User: The target is flagellar protein FlbD from Eubacteriales.

Target sequence: MIYVTRLKGTEFAINSDLIEIMEETPDTVITLTGGNKYVVSESIEVLIERIAEFRRRCRQICKVEEQQNL

Starting binder: GYKKKVFRISSSVKRRYFSSSTAKYAVLMRDEYGEPFFLLMRFDFRDVDGGVEVEIYWRAAEKVSERAERRMDEYVERIRRALQ

This is the structural model for those sequences.
Amino acid sequence: MIYVTRLKGTEFAINSDLIEIMEETPDTVITLTGGNKYVVSESIEVLIERIAEFRRRCRQICKVEEQQNL
Amino acid sequence: GYKKKVFRISSSVKRRYFSSSTAKYAVLMRDEYGEPFFLLMRFDFRDVDGGVEVEIYWRAAEKVSERAERRMDEYVERIRRALQ
């Protein structure tokens, strides 16, 4: 999950695993699996970094589980 | 680094698919292991005699395998052909 911002300024969470395409001209339109679209104020570059940061956190959790040897 | 290609399209094709003089995209792709990555593309358009000149810039958002890069390049080539 990553947080994104509506053009009005309210934040909401998107399941980034469902993102199929992002289009910036110049507002960003996010299209999810199933065809739902959301308009957000963040640039594609910002969104890519948030997705990458989220994935890094998930990998860190998996490493802790591996080290516990149960 | 971005890869670059320059080509021409008709004004009607540009109007049909694009609303501005620049457009940026991130498209979800998967590598040979099923791991997701984004293809980043930027289109720049300029009116010229007899049509519209298009510059496409593209790269993966992160380092990917050679096979995934070939699939990405093939995807961009299919887009170029579809616009002509």

Expert: All structures and effects on binding here are computed predictions, not measurements.

User: What happens to binding if we go with Phe38Leu/Leu40Phe in the binder?

Expert: It is predicted to weaken. Phe38, on the binder's third strand, rests against target Ile19, Met22, Ile48 and Ile51, whereas leucine reaches only Ile51. Phe40 adds target Ile44 and Glu45 to its Ile48 contact, and binder Lys24 gains salt bridges, but binder Ala26 loses Ile44. The gains apparently cannot offset a poorly covered hydrophobic patch.

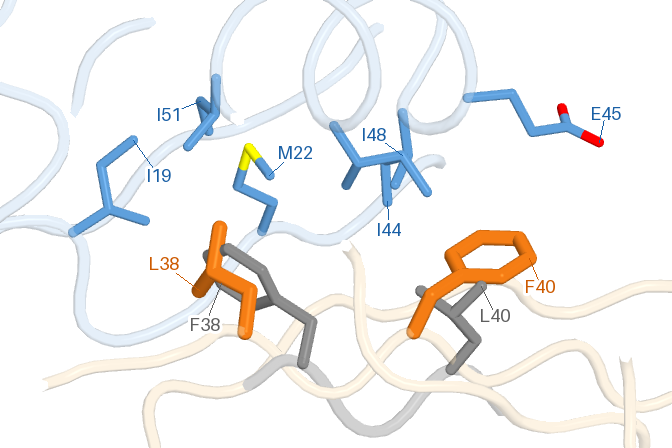
Phe38Leu/Leu40Phe near target Ile19, Met22, Ile48 and Ile51, with old side chains gray, new ones orange and target residues blue. Each close-up shows one of several predicted models, with close polar atoms joined by dashes; the text follows the consensus of the predictions, so the two can differ.

User: What does Ala23Ser/Tyr25Trp/Ala26Ser do to affinity?

Expert: It sharply lowers predicted affinity, leaving no reliable pose. All three lie on the binder's second strand, which pairs with a target strand. Tyr25 hydrogen-bonds to target Glu23, while Ala26 bonds to the Met22 backbone and touches Ile44. Tryptophan lacks tyrosine's hydroxyl and serine brings polarity to a greasy spot, so either could contribute.

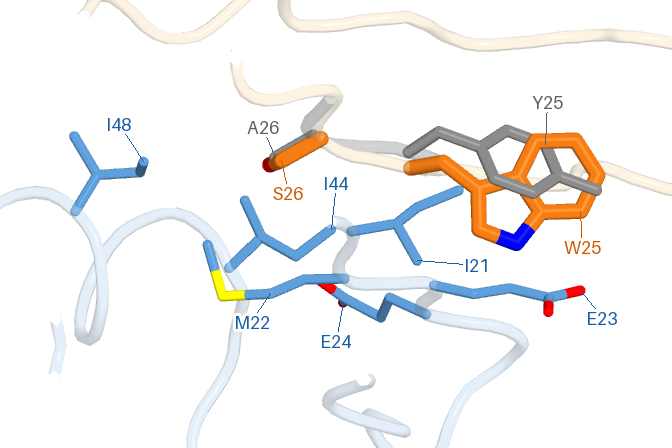
Tyr25Trp and Ala26Ser overlaid on the parent's pose, near target Met22, Glu23 and Ile44.

User: Is Pro36Phe/Leu40Trp a gain-of-affinity change?

Expert: No, modelled affinity falls steeply, and the binder's placement becomes uncertain. In the parent sequence, Pro36 lies against target Arg55 and Leu40 against Ile48. Two large rings may crowd these target helices.

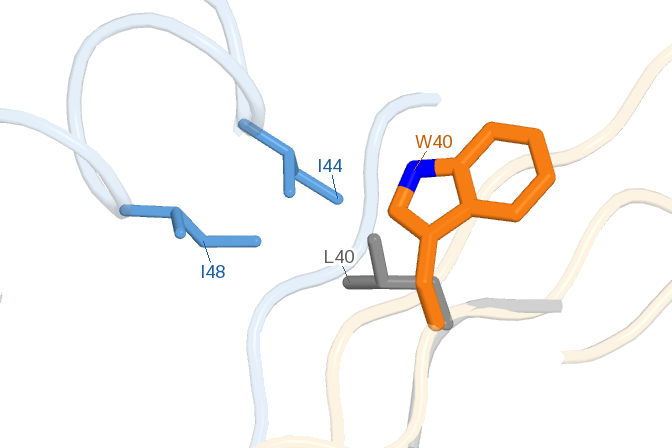
Leu40Trp beside target Ile44 and Ile48.

User: What happens with Tyr25Val/Leu28Lys/Phe38Met?

Expert: Binding is expected to get much weaker, with no convincing complex. The mutant gives up the hydroxyl that bonds to target Glu23, the leucine lying against Glu20 and the ring covering the hydrophobic patch. Their separate costs are unknown.

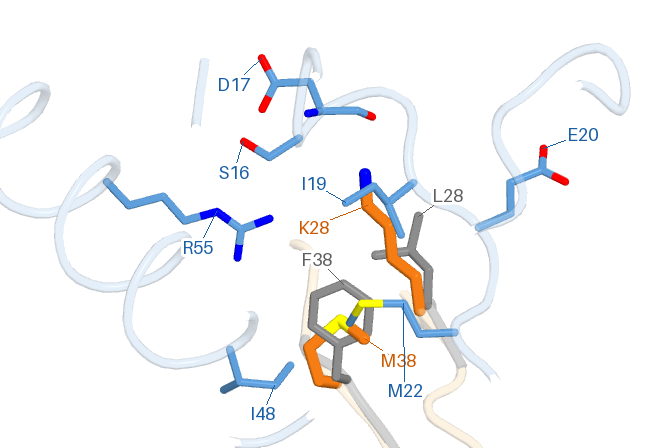
Phe38Met and Leu28Lys superimposed on the parent's pose, near target Ile19, Glu20 and Met22.

User: What does Ser20Pro/Lys24Arg/Val27Glu do to affinity?

Expert: It lowers it in the model. Arg24 keeps lysine's backbone bond and packing with target Glu24, and Pro20, in a loop, settles against target Thr25. However, Glu27 largely loses valine's contact with target Ile21 and puts negative charge near Glu20, a plausible cause.

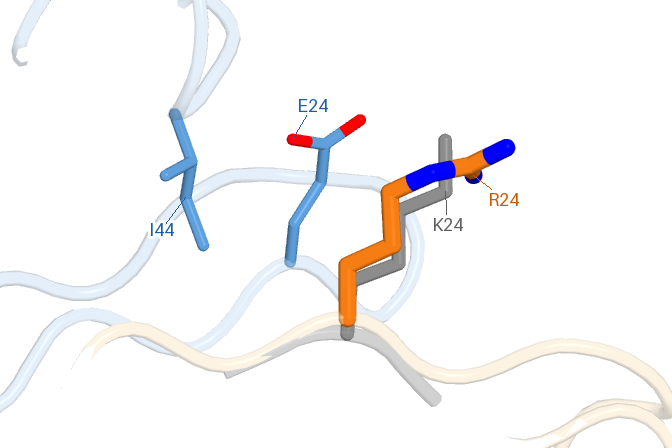
Lys24Arg with target Glu24 and Ile44.

User: Does Ala23Asp/Tyr25Ile gain affinity?

Expert: No, computed affinity drops. Asp23 makes firmer contact with target Thr25, and binder Ser19 gains a hydrogen bond there. Ile25 still touches target Glu23 but cannot hydrogen-bond through its side chain. That loss, or aspartate's charge beside the target's glutamates, may outweigh the gains.

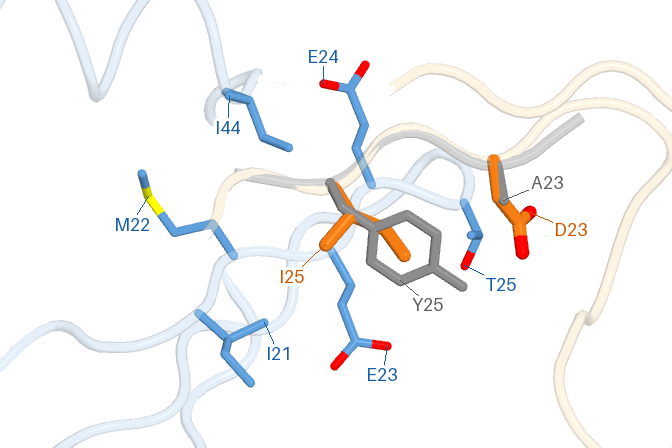
Tyr25Ile and Ala23Asp near target Glu23, Glu24 and Thr25.

User: What happens if we go with Ala23Thr/Ala82Glu?

Expert: Predicted binding improves, and this mutant becomes the parent sequence. Ala23 only grazed the target, whereas threonine, which is well suited to strands, nestles against target Glu23 and Thr25. Position 82, in a binder helix, has no lasting target contact either way. Thr23 is therefore the likelier contributor, though it is not tested alone.

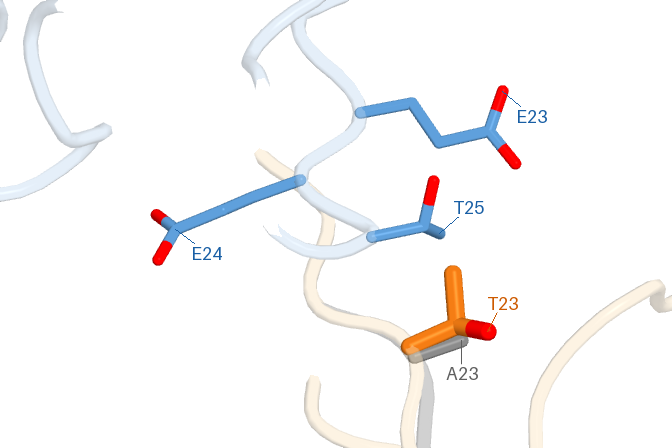
Ala23Thr alongside target Glu23, Glu24 and Thr25.

User: What does Thr23Arg/Val27Arg/Leu28Met do to affinity?

Expert: It greatly reduces expected affinity, and no dependable pose emerges. Thr23's new packing is given up, along with Val27, now only brushing target Glu20, and Leu28, which lies against it. Arginines might seem to suit this acidic edge, but long, flexible side chains may support the strand pairing poorly.

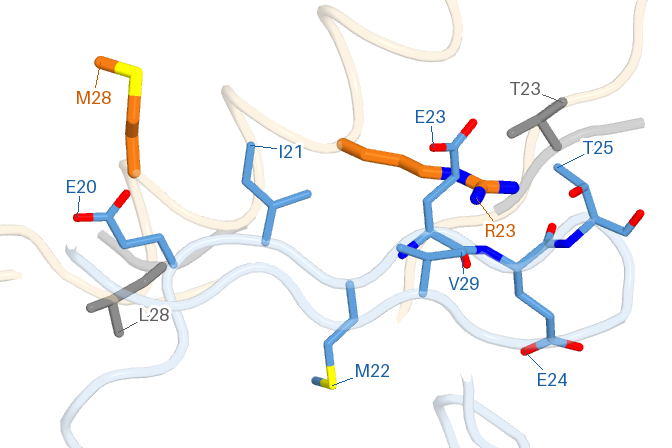
Thr23Arg and Leu28Met laid onto the parent's pose, near target Glu20, Glu23 and Thr25.

User: Is Leu28Phe/Glu35Asp/Leu40Phe a gain in affinity?

Expert: No, it is a large predicted loss. Phe28 keeps the backbone bond and packing with target Glu20, while Asp35 loses a faint contact with target Arg59. Phe40 trades target Ile48 for Ile44, and binder Ala61 picks up Ile48. These modest shifts do not explain so big a drop.

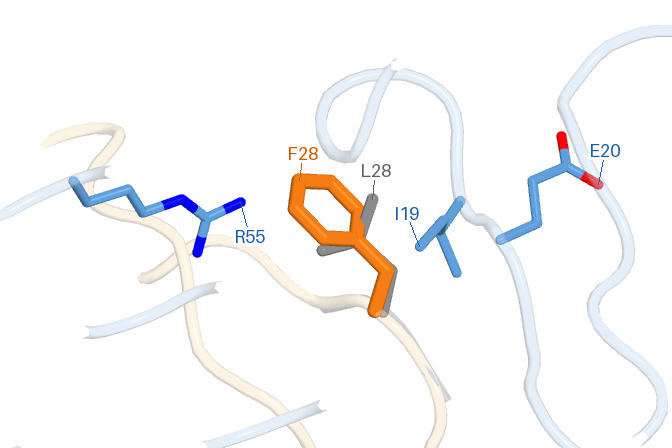
Leu28Phe near target Ile19, Glu20 and Arg55.

User: What happens to binding with Thr22Arg/Pro36Glu/Leu40Ile?

Expert: The model has it weakening. Glu36 turns proline's contact with target Arg55 into a salt bridge, Ile40 retains target Ile48, and position 22 remains marginal. Binder Lys24 shifts its packing from target Glu24 to Ile44, and binder Ala61 meets Ile48. No cause stands out, but a new salt bridge evidently does not guarantee improvement.

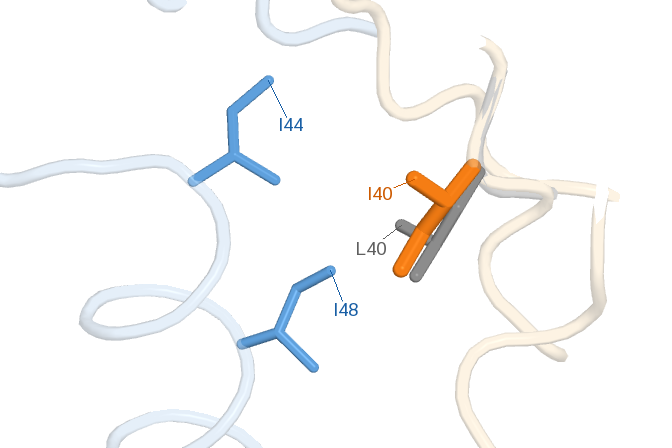
Leu40Ile next to target Ile44 and Ile48.

User: What does Thr23Asp/Tyr25Ile/Phe38Tyr do to affinity?

Expert: It lowers predicted affinity. Asp23 keeps target Thr25 but loses Glu23, and Ile25 again forfeits the hydrogen bond to Glu23. Tyr38 still covers target Met22, Ile48 and Ile51, and swaps packing on Ile19 for a bond to its backbone. Binder Ser19 and Ala61 also gain contacts. Since Asp23 with Ile25 fared worse before, tyrosine need not be the cause.

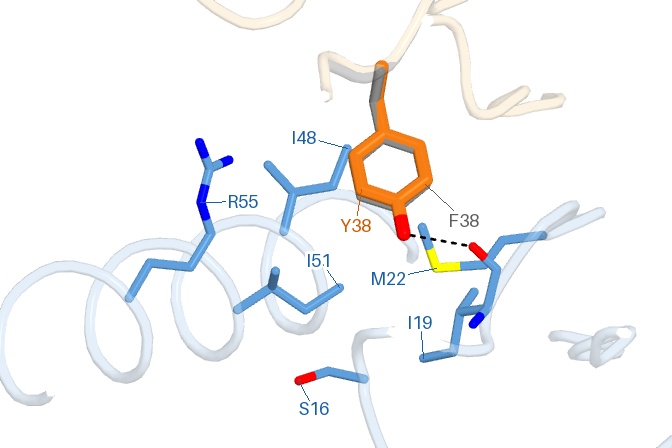
Phe38Tyr among target Ile19, Met22, Ile48 and Ile51.

User: Is Lys5Met/Pro36Arg/Asp47Pro a gain-of-affinity change?

Expert: Yes, modelled affinity improves, making this the parent sequence. Arg36 leaves target Arg55 to hydrogen-bond with the Ser16 backbone and rest against Asp17, whose negative charge should suit it. Binder Glu62 now forms a salt bridge with Arg55. Positions 5 and 47 have no steady target contact before or after, so Arg36 is the probable contributor, although indirect effects remain possible.

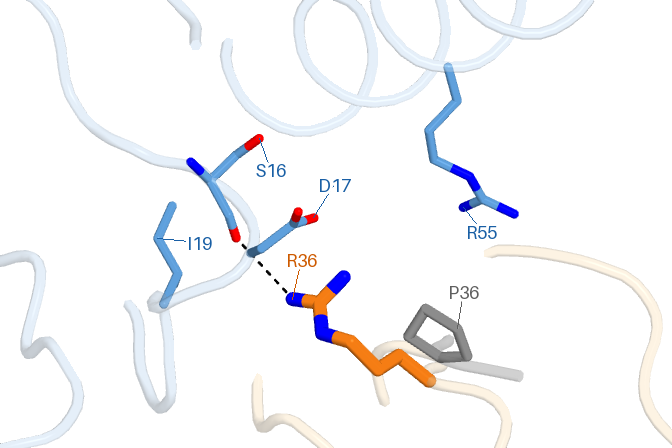
Pro36Arg with target Ser16, Asp17 and Arg55.

User: What happens if we go with Leu28Asn/Glu55Ser/Arg67Lys?

Expert: Computed binding gets far weaker. Asn28 keeps leucine's contacts with target Glu20 and adds a hydrogen bond to the Ile19 backbone, but binder Arg36 loses target Ser16 and Asp17. Binder positions 55 and 67 make no regular contact with the target, which points toward the asparagine.

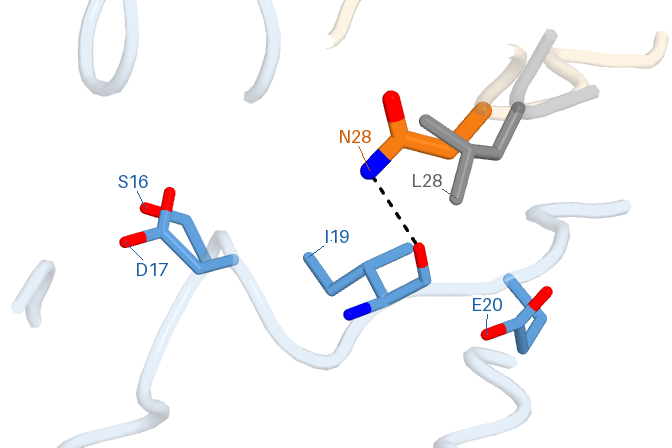
Leu28Asn near target Ser16, Asp17, Ile19 and Glu20.

User: What does Leu28Asn/Tyr33Asn do to affinity?

Expert: It lowers it sharply in the prediction. Loop position 33 has no sustained target contact with either residue. Asn28 again bonds to target Ile19 while binder Arg36 lets go of Ser16 and Asp17, suggesting that leucine helps hold the arginine in place.

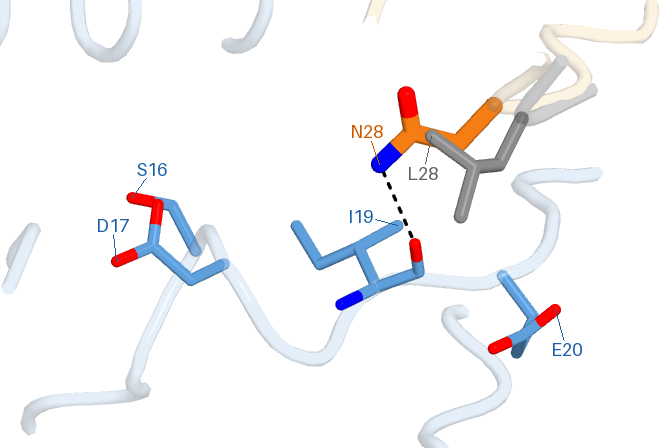
Leu28Asn beside target Ile19 and Glu20.

User: Does Leu28Asn/Leu39Met/Lys63Pro gain affinity?

Expert: No, expected affinity falls a long way. Neither position 39 nor 63 steadily touches the target, and Asn28 makes the same Ile19 bond. Binder Arg36 abandons target Ser16 and Asp17 for a salt bridge with Glu20, and binder Glu62 loses Arg55. Large losses with different accompanying edits strongly implicate Leu28Asn.

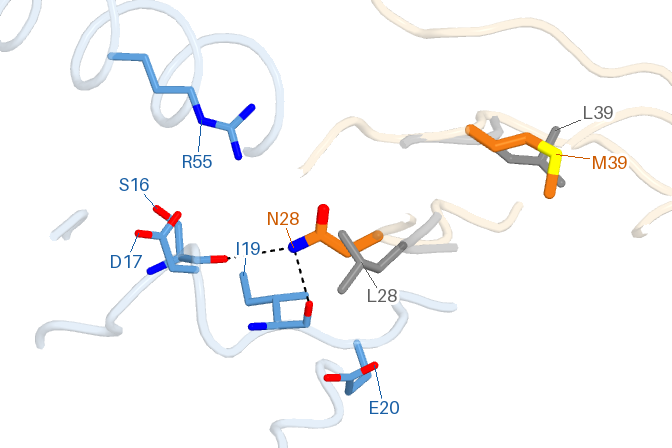
Leu28Asn and Leu39Met near target Ile19, Glu20 and Arg55.

User: What happens to binding with Tyr25Met/Ala26Ile?

Expert: It is predicted to weaken greatly, with no trustworthy pose. Methionine cannot replace tyrosine's hydrogen bond to target Glu23, and isoleucine may not fit where Ala26 meets Met22 and Ile44. Both mutants that change Ala26 lose their pose, though both also change Tyr25.

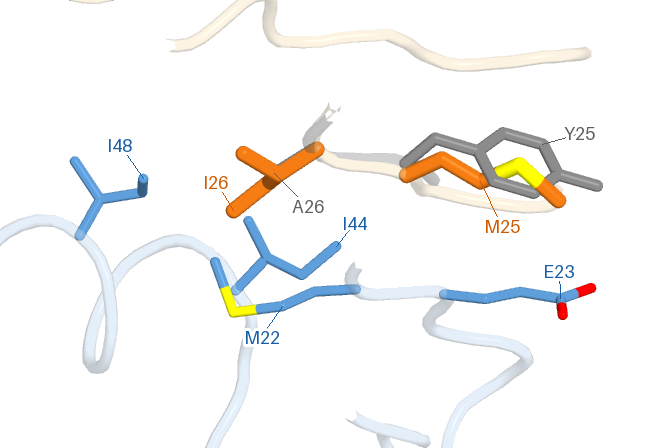
Ala26Ile and Tyr25Met placed on the parent's pose, near target Met22, Glu23 and Ile44.

User: Which design comes out best, and what does this target want?

Expert: The best carries Lys5Met/Ala23Thr/Pro36Arg/Asp47Pro/Ala82Glu. It is predicted to bind better than the starting design, with a confidently modelled interface.

Final binder: GYKKMVFRISSSVKRRYFSSSTTKYAVLMRDEYGERFFLLMRFDFRPVDGGVEVEIYWRAAEKVSERAERRMDEYVERIRRELQ

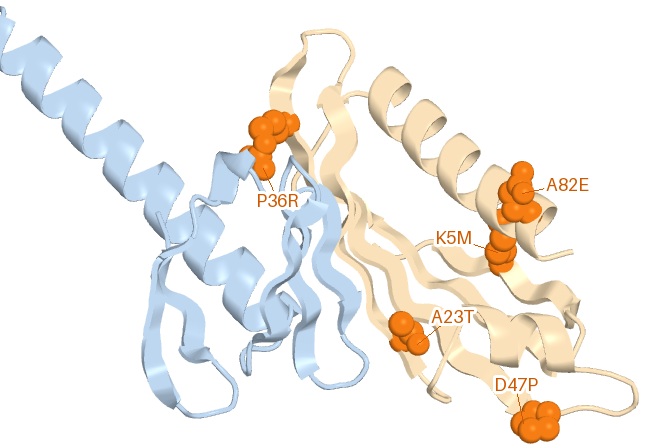
The whole final complex, with the target pale blue, the binder pale orange and side chains differing from the start as orange spheres.

The predictions favor a binder strand whose Lys24, Ala26 and Leu28 pair through their backbones with target Glu24, Met22 and Glu20. Along it, they favor threonine at 23 against target Glu23 and Thr25, tyrosine at 25 to hydrogen-bond with Glu23, small alanine at 26 and leucine at 28. On the next strand, Phe38 covers target Ile19, Met22, Ile48 and Ile51, with Leu40 also against Ile48. At the rim, Arg36 reaches target Ser16 and Asp17, while Glu62 pairs with Arg55.

The clearest thing to avoid is asparagine at 28. Because edits came in groups, the other warnings are more tentative: removing the ring at 38, adding bulk at 26 or 40, losing Tyr25's hydroxyl, and placing charge at 23 or 27. An extra hydrogen bond or salt bridge is not favored when it costs established contacts.